Mutational analysis of an antibody Fv against an archaeal SprT-like protein

The target is an archaeal SprT-like domain-containing protein, and the sequence used may represent a single domain of it. The site consists mainly of helices, together with short stretches of adjoining loop.

Target sequence: MRDQQWLIDRLDHMWMLLFPDIERKNTVVIRWKGKWKNKFGHIKMLKNKDTEIVVNALLAHEEVPEGMIDATIAHELVHYMHGFQSPHPRLYKHPHAGGIVTRELKRRGFGHVLVVEREFLKNDWYKLHRELTGQKPRSFLQKFFG

Starting Fv: VH: QVQLQHSGGGLEQPGGSLRISCAASGFSISDSAMSWVRQAPGKGLQWVSTINIGIDLIHYADSVRGRFTVSRDTSKNMVYLQMNSLRVEDTALYYCVKRDDTSLFWGQGTLVTVSS VL: DIQMTQSPATLSVSPGETVTLSCRASQSVLLALAWYRHKAGQAPMILVSGAFTRASGAPARFSGSGYGTEFTLTITSLQSEDFAVYYCLQYVSNLWTFGQGTKVEVK

Folding the sequences together gives this model.
Amino acid sequence: MRDQQWLIDRLDHMWMLLFPDIERKNTVVIRWKGKWKNKFGHIKMLKNKDTEIVVNALLAHEEVPEGMIDATIAHELVHYMHGFQSPHPRLYKHPHAGGIVTRELKRRGFGHVLVVEREFLKNDWYKLHRELTGQKPRSFLQKFFG
Amino acid sequence: QVQLQHSGGGLEQPGGSLRISCAASGFSISDSAMSWVRQAPGKGLQWVSTINIGIDLIHYADSVRGRFTVSRDTSKNMVYLQMNSLRVEDTALYYCVKRDDTSLFWGQGTLVTVSS
Amino acid sequence: DIQMTQSPATLSVSPGETVTLSCRASQSVLLALAWYRHKAGQAPMILVSGAFTRASGAPARFSGSGYGTEFTLTITSLQSEDFAVYYCLQYVSNLWTFGQGTKVEVK
Repeated sequence: MRDQQWLIDRLDHMWMLLFPDIERKNTVVIRWKGKWKNKFGHIKMLKNKDTEIVVNALLAHEEVPEGMIDATIAHELVHYMHGFQSPHPRLYKHPHAGGIVTRELKRRGFGHVLVVEREFLKNDWYKLHRELTGQKPRSFLQKFFG
Repeated sequence: QVQLQHSGGGLEQPGGSLRISCAASGFSISDSAMSWVRQAPGKGLQWVSTINIGIDLIHYADSVRGRFTVSRDTSKNMVYLQMNSLRVEDTALYYCVKRDDTSLFWGQGTLVTVSS
Repeated sequence: DIQMTQSPATLSVSPGETVTLSCRASQSVLLALAWYRHKAGQAPMILVSGAFTRASGAPARFSGSGYGTEFTLTITSLQSEDFAVYYCLQYVSNLWTFGQGTKVEVK
């Protein structure tokens, strides 16, 4: 059951495993939100100076590999450690420039999990997104002729 | 081409000290996490320690914490395990293990025997 | 520590059979799971890492699967050299843990 408490526990577990050297310098909260087609999560500093990590709520569905959630959390935690939306010193001008997230995850031994993200995105995600947002898959002939 | 050459094993008395070494070739240890793993006679494999260069962390199994120290010399491409306050249960074949994303590489091991 | 539990403890099979070995982690190790074959007096031979990636030099008859806490190693068409002890290992962080082993022996 991928409820709110499951997601909180997952954040804490991922932090302990992959980022044990990174201090949690403020309150960091996590929640399910959104039905985005092309976005799996984001990080945002709130008005009260807490950091919020959002994970696409469609990833809570049982057909989504847990590795998608883990990759999303890990991605946002790299932003946190690099100082984006975070009390940590900002280490880079842009959060995604030059593959810095992928490089950091590989340095920490987490690079092999990114394969799960790539394969799911390539093979399964867009079909599942359409199904979950209420669109019925078209028949073979409808895809080609109609 | 990845090679891990062990040295420094031998016989010691309980309470003694010994340093074992792992010489790496075919890669730079500064790009790898390196671990020590041991196998006591008739037993399974047991993790001893890891030095993770990428996040500058070193960890030890509880059974060796405070007695063993892992270190490295990147200029010589060497990893060391300094074993102090040796106990009979430390008797084992000690392996140096290289980690990367897709594989683990093992050396031949070096035997450490602790007996009175 | 993350405990790794293998089952069965011993498996008696004939050459040419297909077998599946199991490994369970007490906490999620993501994909950081490797399988080794070990014969006495030899260095361990890595078979699979990243849960499903066959190691270079490992025979094609070995395949792995799993994520998180549940993992399997499948050996198709067992060969004579496959009668050995198989271990799983998690390496998700600095603290590695090994399973206790599954002995695969000739029937």

Every gain, loss or lack of effect described here is a computational estimate, as is every structure, and none is a measurement. Antibody residues are marked VH or VL and numbered sequentially along each chain; unmarked residues belong to the target.

In the starting model, VH Gly54 and VH Ile55 meet Arg107 and Arg108, and VH Asp101 rests on Gly111. The light chain spans the helical surface that includes His13, Leu17, Asp70 and Val116. Each mutant is built on and compared with the template, meaning the best design up to that point.

(1) VH threonine 102, in CDR-H3, is mutated to valine. The threonine has no persistent contact with the target. Under this mutation, interaction with the target is predicted to be favoured. The valine lies against His112 and Val115, probably because replacing a hydroxyl with a methyl gives a similarly shaped side chain better suited to nonpolar packing. Elsewhere, VH Asn52 engages Arg108 and VH Arg99 reaches Gly109, while VH Gly54 loses its hydrogen bond to Arg107. This mutant becomes the template.

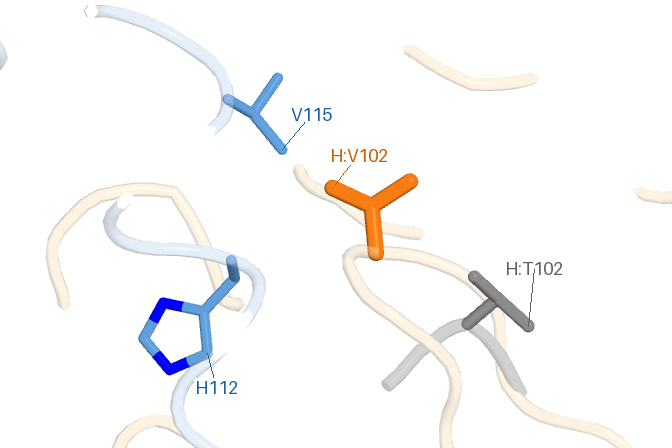
VH threonine 102 to valine beside His112 and Val115, with the old side chain in gray, the new one in orange and target residues in blue. The close-ups each come from a single predicted structure, whose polar contacts are dashed; a bond that most other predictions lack is treated as absent in the text.

(2) VH valine 102, which touches His112 and Val115, is mutated to isoleucine. Incorporating isoleucine is expected to leave affinity about the same. It retains the His112 contact but not that with Val115, and hydrogen bonds are both gained and lost elsewhere. The extra carbon apparently offers nothing beyond what valine supplies, and the template is kept.

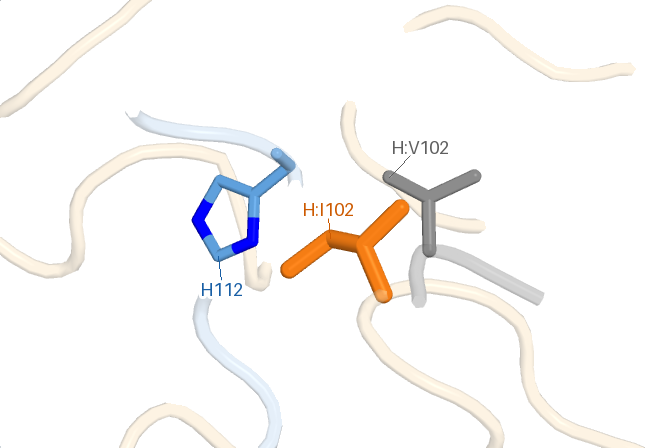
VH valine 102 to isoleucine beside His112, with the previous binder superimposed on the new pose.

(3) VH glycine 54 is mutated to alanine, and VL serine 93 to glycine. The former, in CDR-H2, only grazes Arg107, while the latter, in CDR-L3, rests on Phe110. The computed effect of the pair is a probable improvement. The pose shifts: the backbone of VH Ala54 hydrogen-bonds to Arg107, and VL Gly93 has no lasting contact. VH Ile55 now reaches Pro20 and Asp21, and VH Leu57 reaches Pro20, although VH Asn52 releases Arg108. The added coverage of this target loop may explain the gain, but neither mutation can be credited alone. Both are carried forward in the new template.

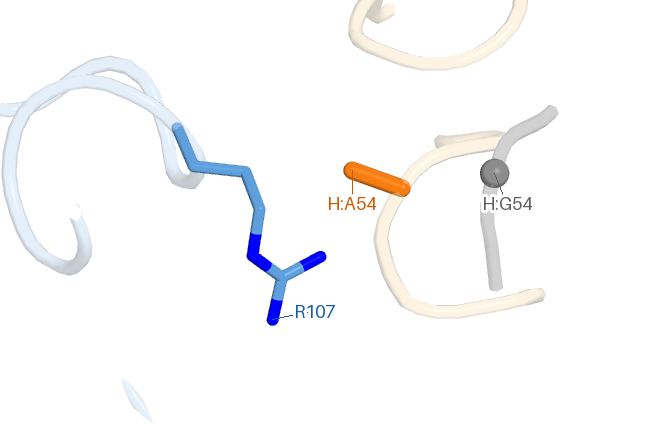
VH glycine 54 to alanine beside Arg107, with the previous binder superimposed on the new pose.

(4) VL leucine 95, a CDR-L3 residue with no stable target contact, is mutated to arginine. In this mutant, the modelled interaction is essentially unaffected. The arginine also finds no partner on the target, which may be why the added charge matters little. The template stands.

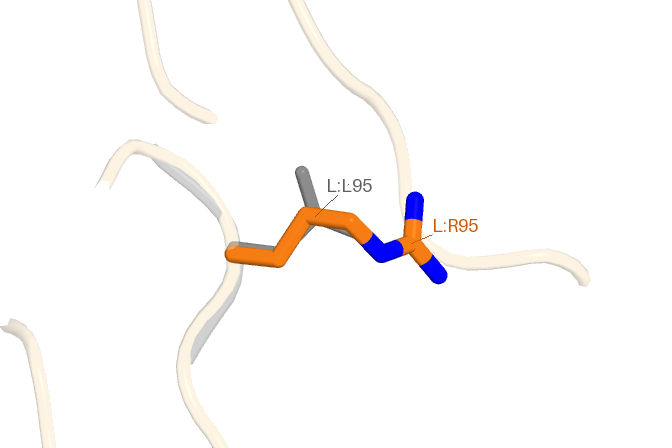
VL leucine 95 to arginine, with no target residue near enough to be drawn.

(5) VL alanine 32, in CDR-L1, is mutated to leucine. The alanine does not consistently touch the target. Introducing leucine is not predicted to alter affinity appreciably. The longer side chain reaches Phe110 and His112, but VL Leu30 loses its own contact with His112, suggesting that packing is redistributed with little net benefit. The mutation is not retained.

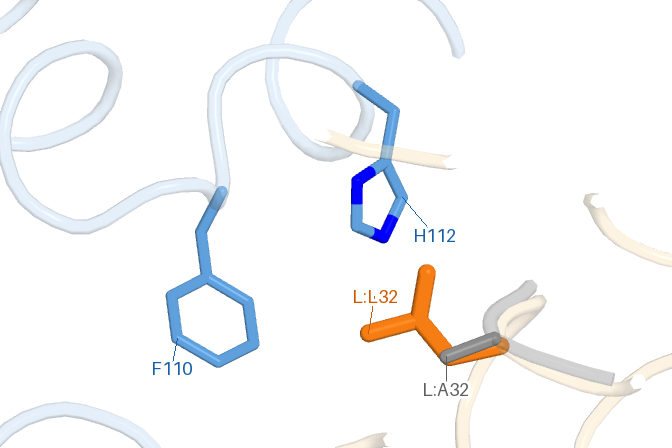
VL alanine 32 to leucine, shown with Phe110 and His112.

(6) VL threonine 53, in CDR-L2 and without a regular target contact, is mutated to serine. The prediction is a probable neutral effect. Serine likewise stays clear of the target, so the missing methyl group seems unimportant to the interface. The template is unchanged.

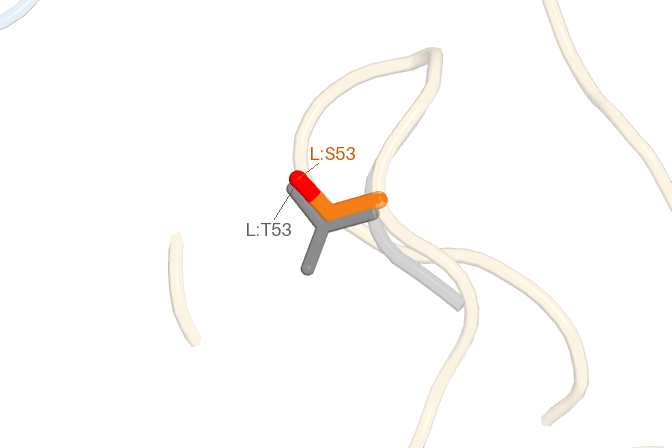
VL threonine 53 to serine, with no target residue within drawing range.

(7) VH leucine 104, in CDR-H3, is mutated to phenylalanine. The leucine makes no sustained contact with the target. With phenylalanine present, interaction is predicted to be strongly disfavoured. The ring makes no such contact either, yet VH Asp101 loses its hydrogen bond to the His112 backbone, and VH Ile55 leaves Pro20 and Asp21. Direct contacts do not explain the result; the bulkier residue may disturb the packing that supports CDR-H3. Leucine is retained.

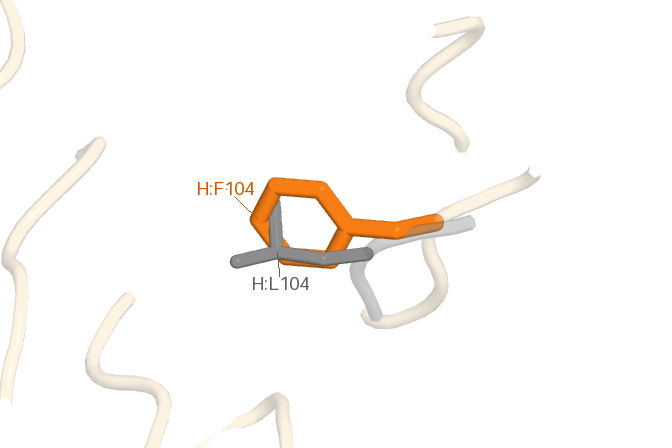
VH leucine 104 to phenylalanine, with no target residue close enough to appear.

(8) VH leucine 57 is mutated to valine, and VH aspartate 101 to histidine. The leucine touches Pro20. The aspartate fits against Gly111 and His112, hydrogen-bonding to the backbone of both and to the His112 side chain. Incorporating these mutations is expected to reduce affinity sharply. VH Val57 falls short of the target, and VH His101 lies against Lys106 instead of its predecessor's partners. A small carboxylate is well suited to accepting hydrogen bonds from backbone amides, so its loss is a plausible cause, although the shorter residue at VH 57 may contribute. Neither mutation is kept.

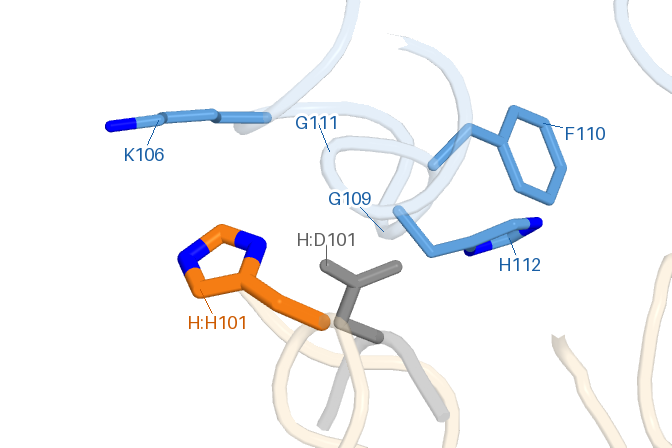
VH aspartate 101 to histidine, shown with Lys106 and the segment from Gly109 to His112.

(9) VH alanine 54, whose backbone bonds to Arg107, is mutated to valine. The computed outcome is probably neutral. Valine preserves the hydrogen bond and adds packing against Arg107, while VL Leu30 loses contact with His112. A bond made through the main chain can presumably tolerate either small side chain. Alanine remains in the template.

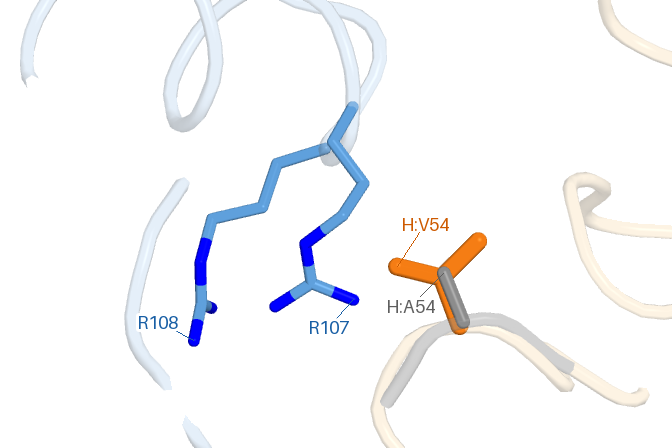
VH alanine 54 to valine, shown with Arg107 and Arg108.

(10) VH arginine 99 is mutated to methionine, and VL serine 28 to threonine. The arginine hydrogen-bonds to the Gly109 backbone, and the serine uses its own backbone to bond to His13. Under the double mutation, the modelled interaction is heavily disfavoured. VH Met99 has no stable contact, and VL Thr28 touches His13 without the hydrogen bond. The pose shifts, drawing VH Ile55 away from Pro20 and Arg108. Methionine cannot replace arginine as a hydrogen-bond donor, which may matter, but the two effects cannot be separated. The template stands.

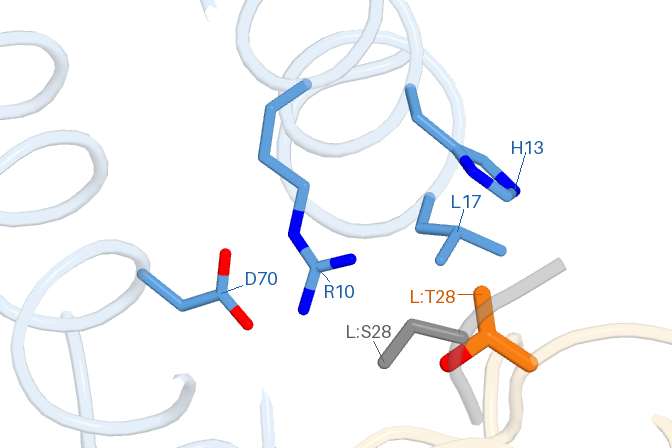
VL serine 28 to threonine, shown with Arg10, His13, Leu17 and Asp70.

(11) VH aspartate 101, the hydrogen-bonding partner of Gly111 and His112, is mutated to proline. Introducing proline is predicted to lower affinity greatly. Its only contact is a hydrogen bond from its backbone to His112. This single mutation supports an important role for the carboxylate, though proline may also constrain the loop unfavourably. Aspartate is kept.

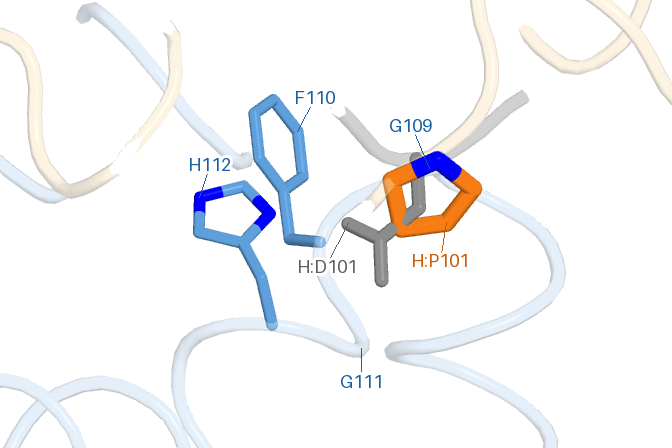
VH aspartate 101 to proline, shown with Gly109, Phe110, Gly111 and His112.

(12) VH isoleucine 55, which sits against Pro20, Asp21 and Arg108, is mutated to leucine. The prediction is a probable impairment. Leucine keeps only the Arg108 contact. Because the two side chains are isomers, the position of the branch appears to determine whether the residue can bridge both parts of the site. The mutation is not adopted.

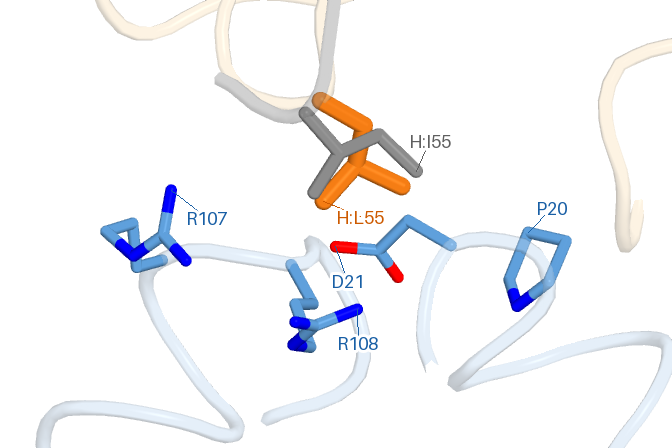
VH isoleucine 55 to leucine, shown with Pro20, Asp21, Arg107 and Arg108.

(13) VL serine 28, bonded through its backbone to His13, is mutated to aspartate. In this mutant, interaction is computed to be strongly disfavoured. The aspartate forms a salt bridge with Arg10 and touches His13, but it lacks the original hydrogen bond and lies close to Glu66 and Asp70. VH Asp101 also loses its bonds to the target backbone. Repulsion from the acidic residues and the lost hydrogen bonds probably outweigh the salt bridge. Serine is retained.

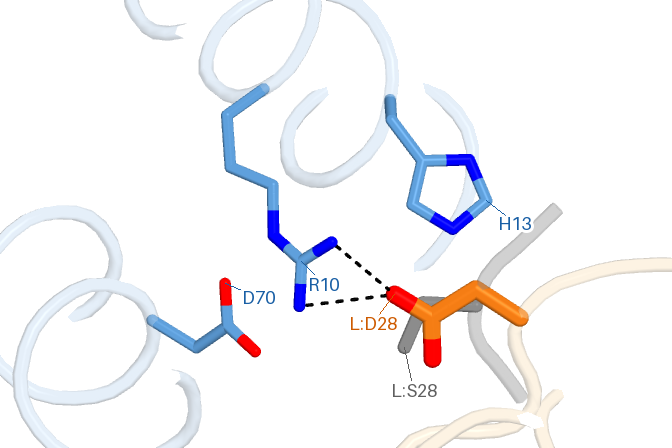
VL serine 28 to aspartate, shown with Arg10, His13 and Asp70.

(14) VH aspartate 101 is mutated to serine, and VH valine 102 to glutamine. In the template, the aspartate bonds to Gly111 and His112, and the valine leans on His112. Incorporating both is expected to reduce affinity substantially. VH Ser101 touches Gly111 and bonds to His112 only through its backbone, while VH Gln102 merely brushes Val115. The loss of the carboxylate fits the other results at VH 101, but poorer nonpolar packing at VH 102 may share responsibility. The template is unchanged.

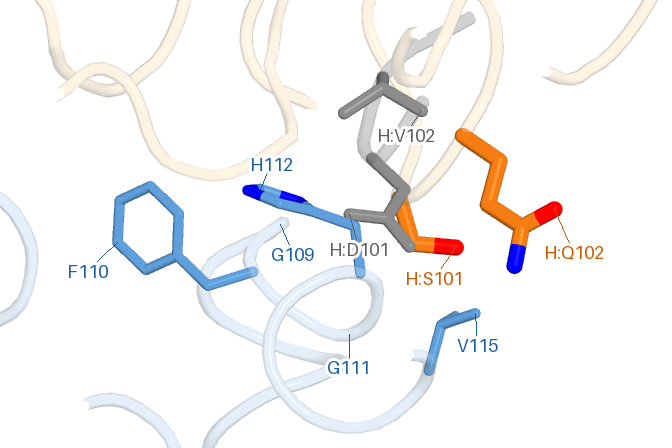
VH aspartate 101 to serine and VH valine 102 to glutamine, shown with Gly109 to His112 and Val115.

The best design overall is mutant 3, which carries VH threonine 102 to valine, VH glycine 54 to alanine and VL serine 93 to glycine. It is predicted to be far better than the starting Fv, and its interface is modelled with confidence.

Final Fv: VH: QVQLQHSGGGLEQPGGSLRISCAASGFSISDSAMSWVRQAPGKGLQWVSTINIAIDLIHYADSVRGRFTVSRDTSKNMVYLQMNSLRVEDTALYYCVKRDDVSLFWGQGTLVTVSS VL: DIQMTQSPATLSVSPGETVTLSCRASQSVLLALAWYRHKAGQAPMILVSGAFTRASGAPARFSGSGYGTEFTLTITSLQSEDFAVYYCLQYVGNLWTFGQGTKVEVK

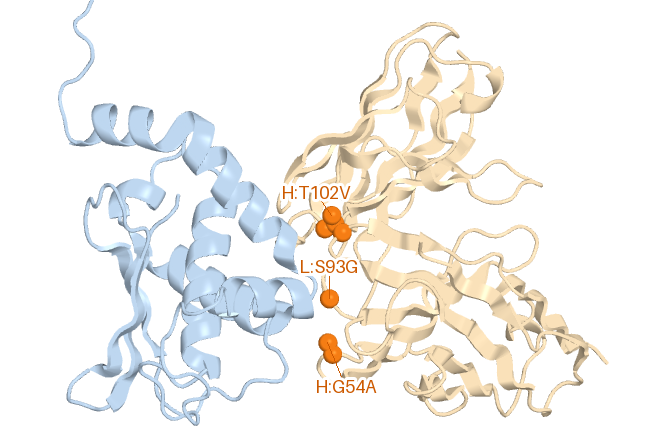
The whole final complex, with the target in pale blue, the binder in pale orange and side chains that differ from the start as orange spheres.

The predictions favour a binder whose CDR-H3 grips the target from Gly109 to His112. This calls for aspartate at VH 101 to accept hydrogen bonds and a branched nonpolar residue, valine or isoleucine, at VH 102 against His112. Arginine at VH 99 supplies a bond to Gly109, although its contribution is not isolated. In CDR-H2, the models favour isoleucine at VH 55 to span Pro20, Asp21 and Arg108, with VH Leu57 alongside and either alanine or valine at VH 54. On the light chain, the small, neutral VL Ser28 suits His13. VL Leu30, VL Leu31, VL Val92 and the framework residue VL Tyr67 provide further packing, though none is tested by mutation.

The same predictions argue against replacing VH Asp101, placing a negative charge at VL 28 near Glu66 and Asp70, moving the branch at VH 55, or enlarging VH Leu104 to phenylalanine. Extra contact alone, as at VL 32 or VH 54, brings no clear predicted gain.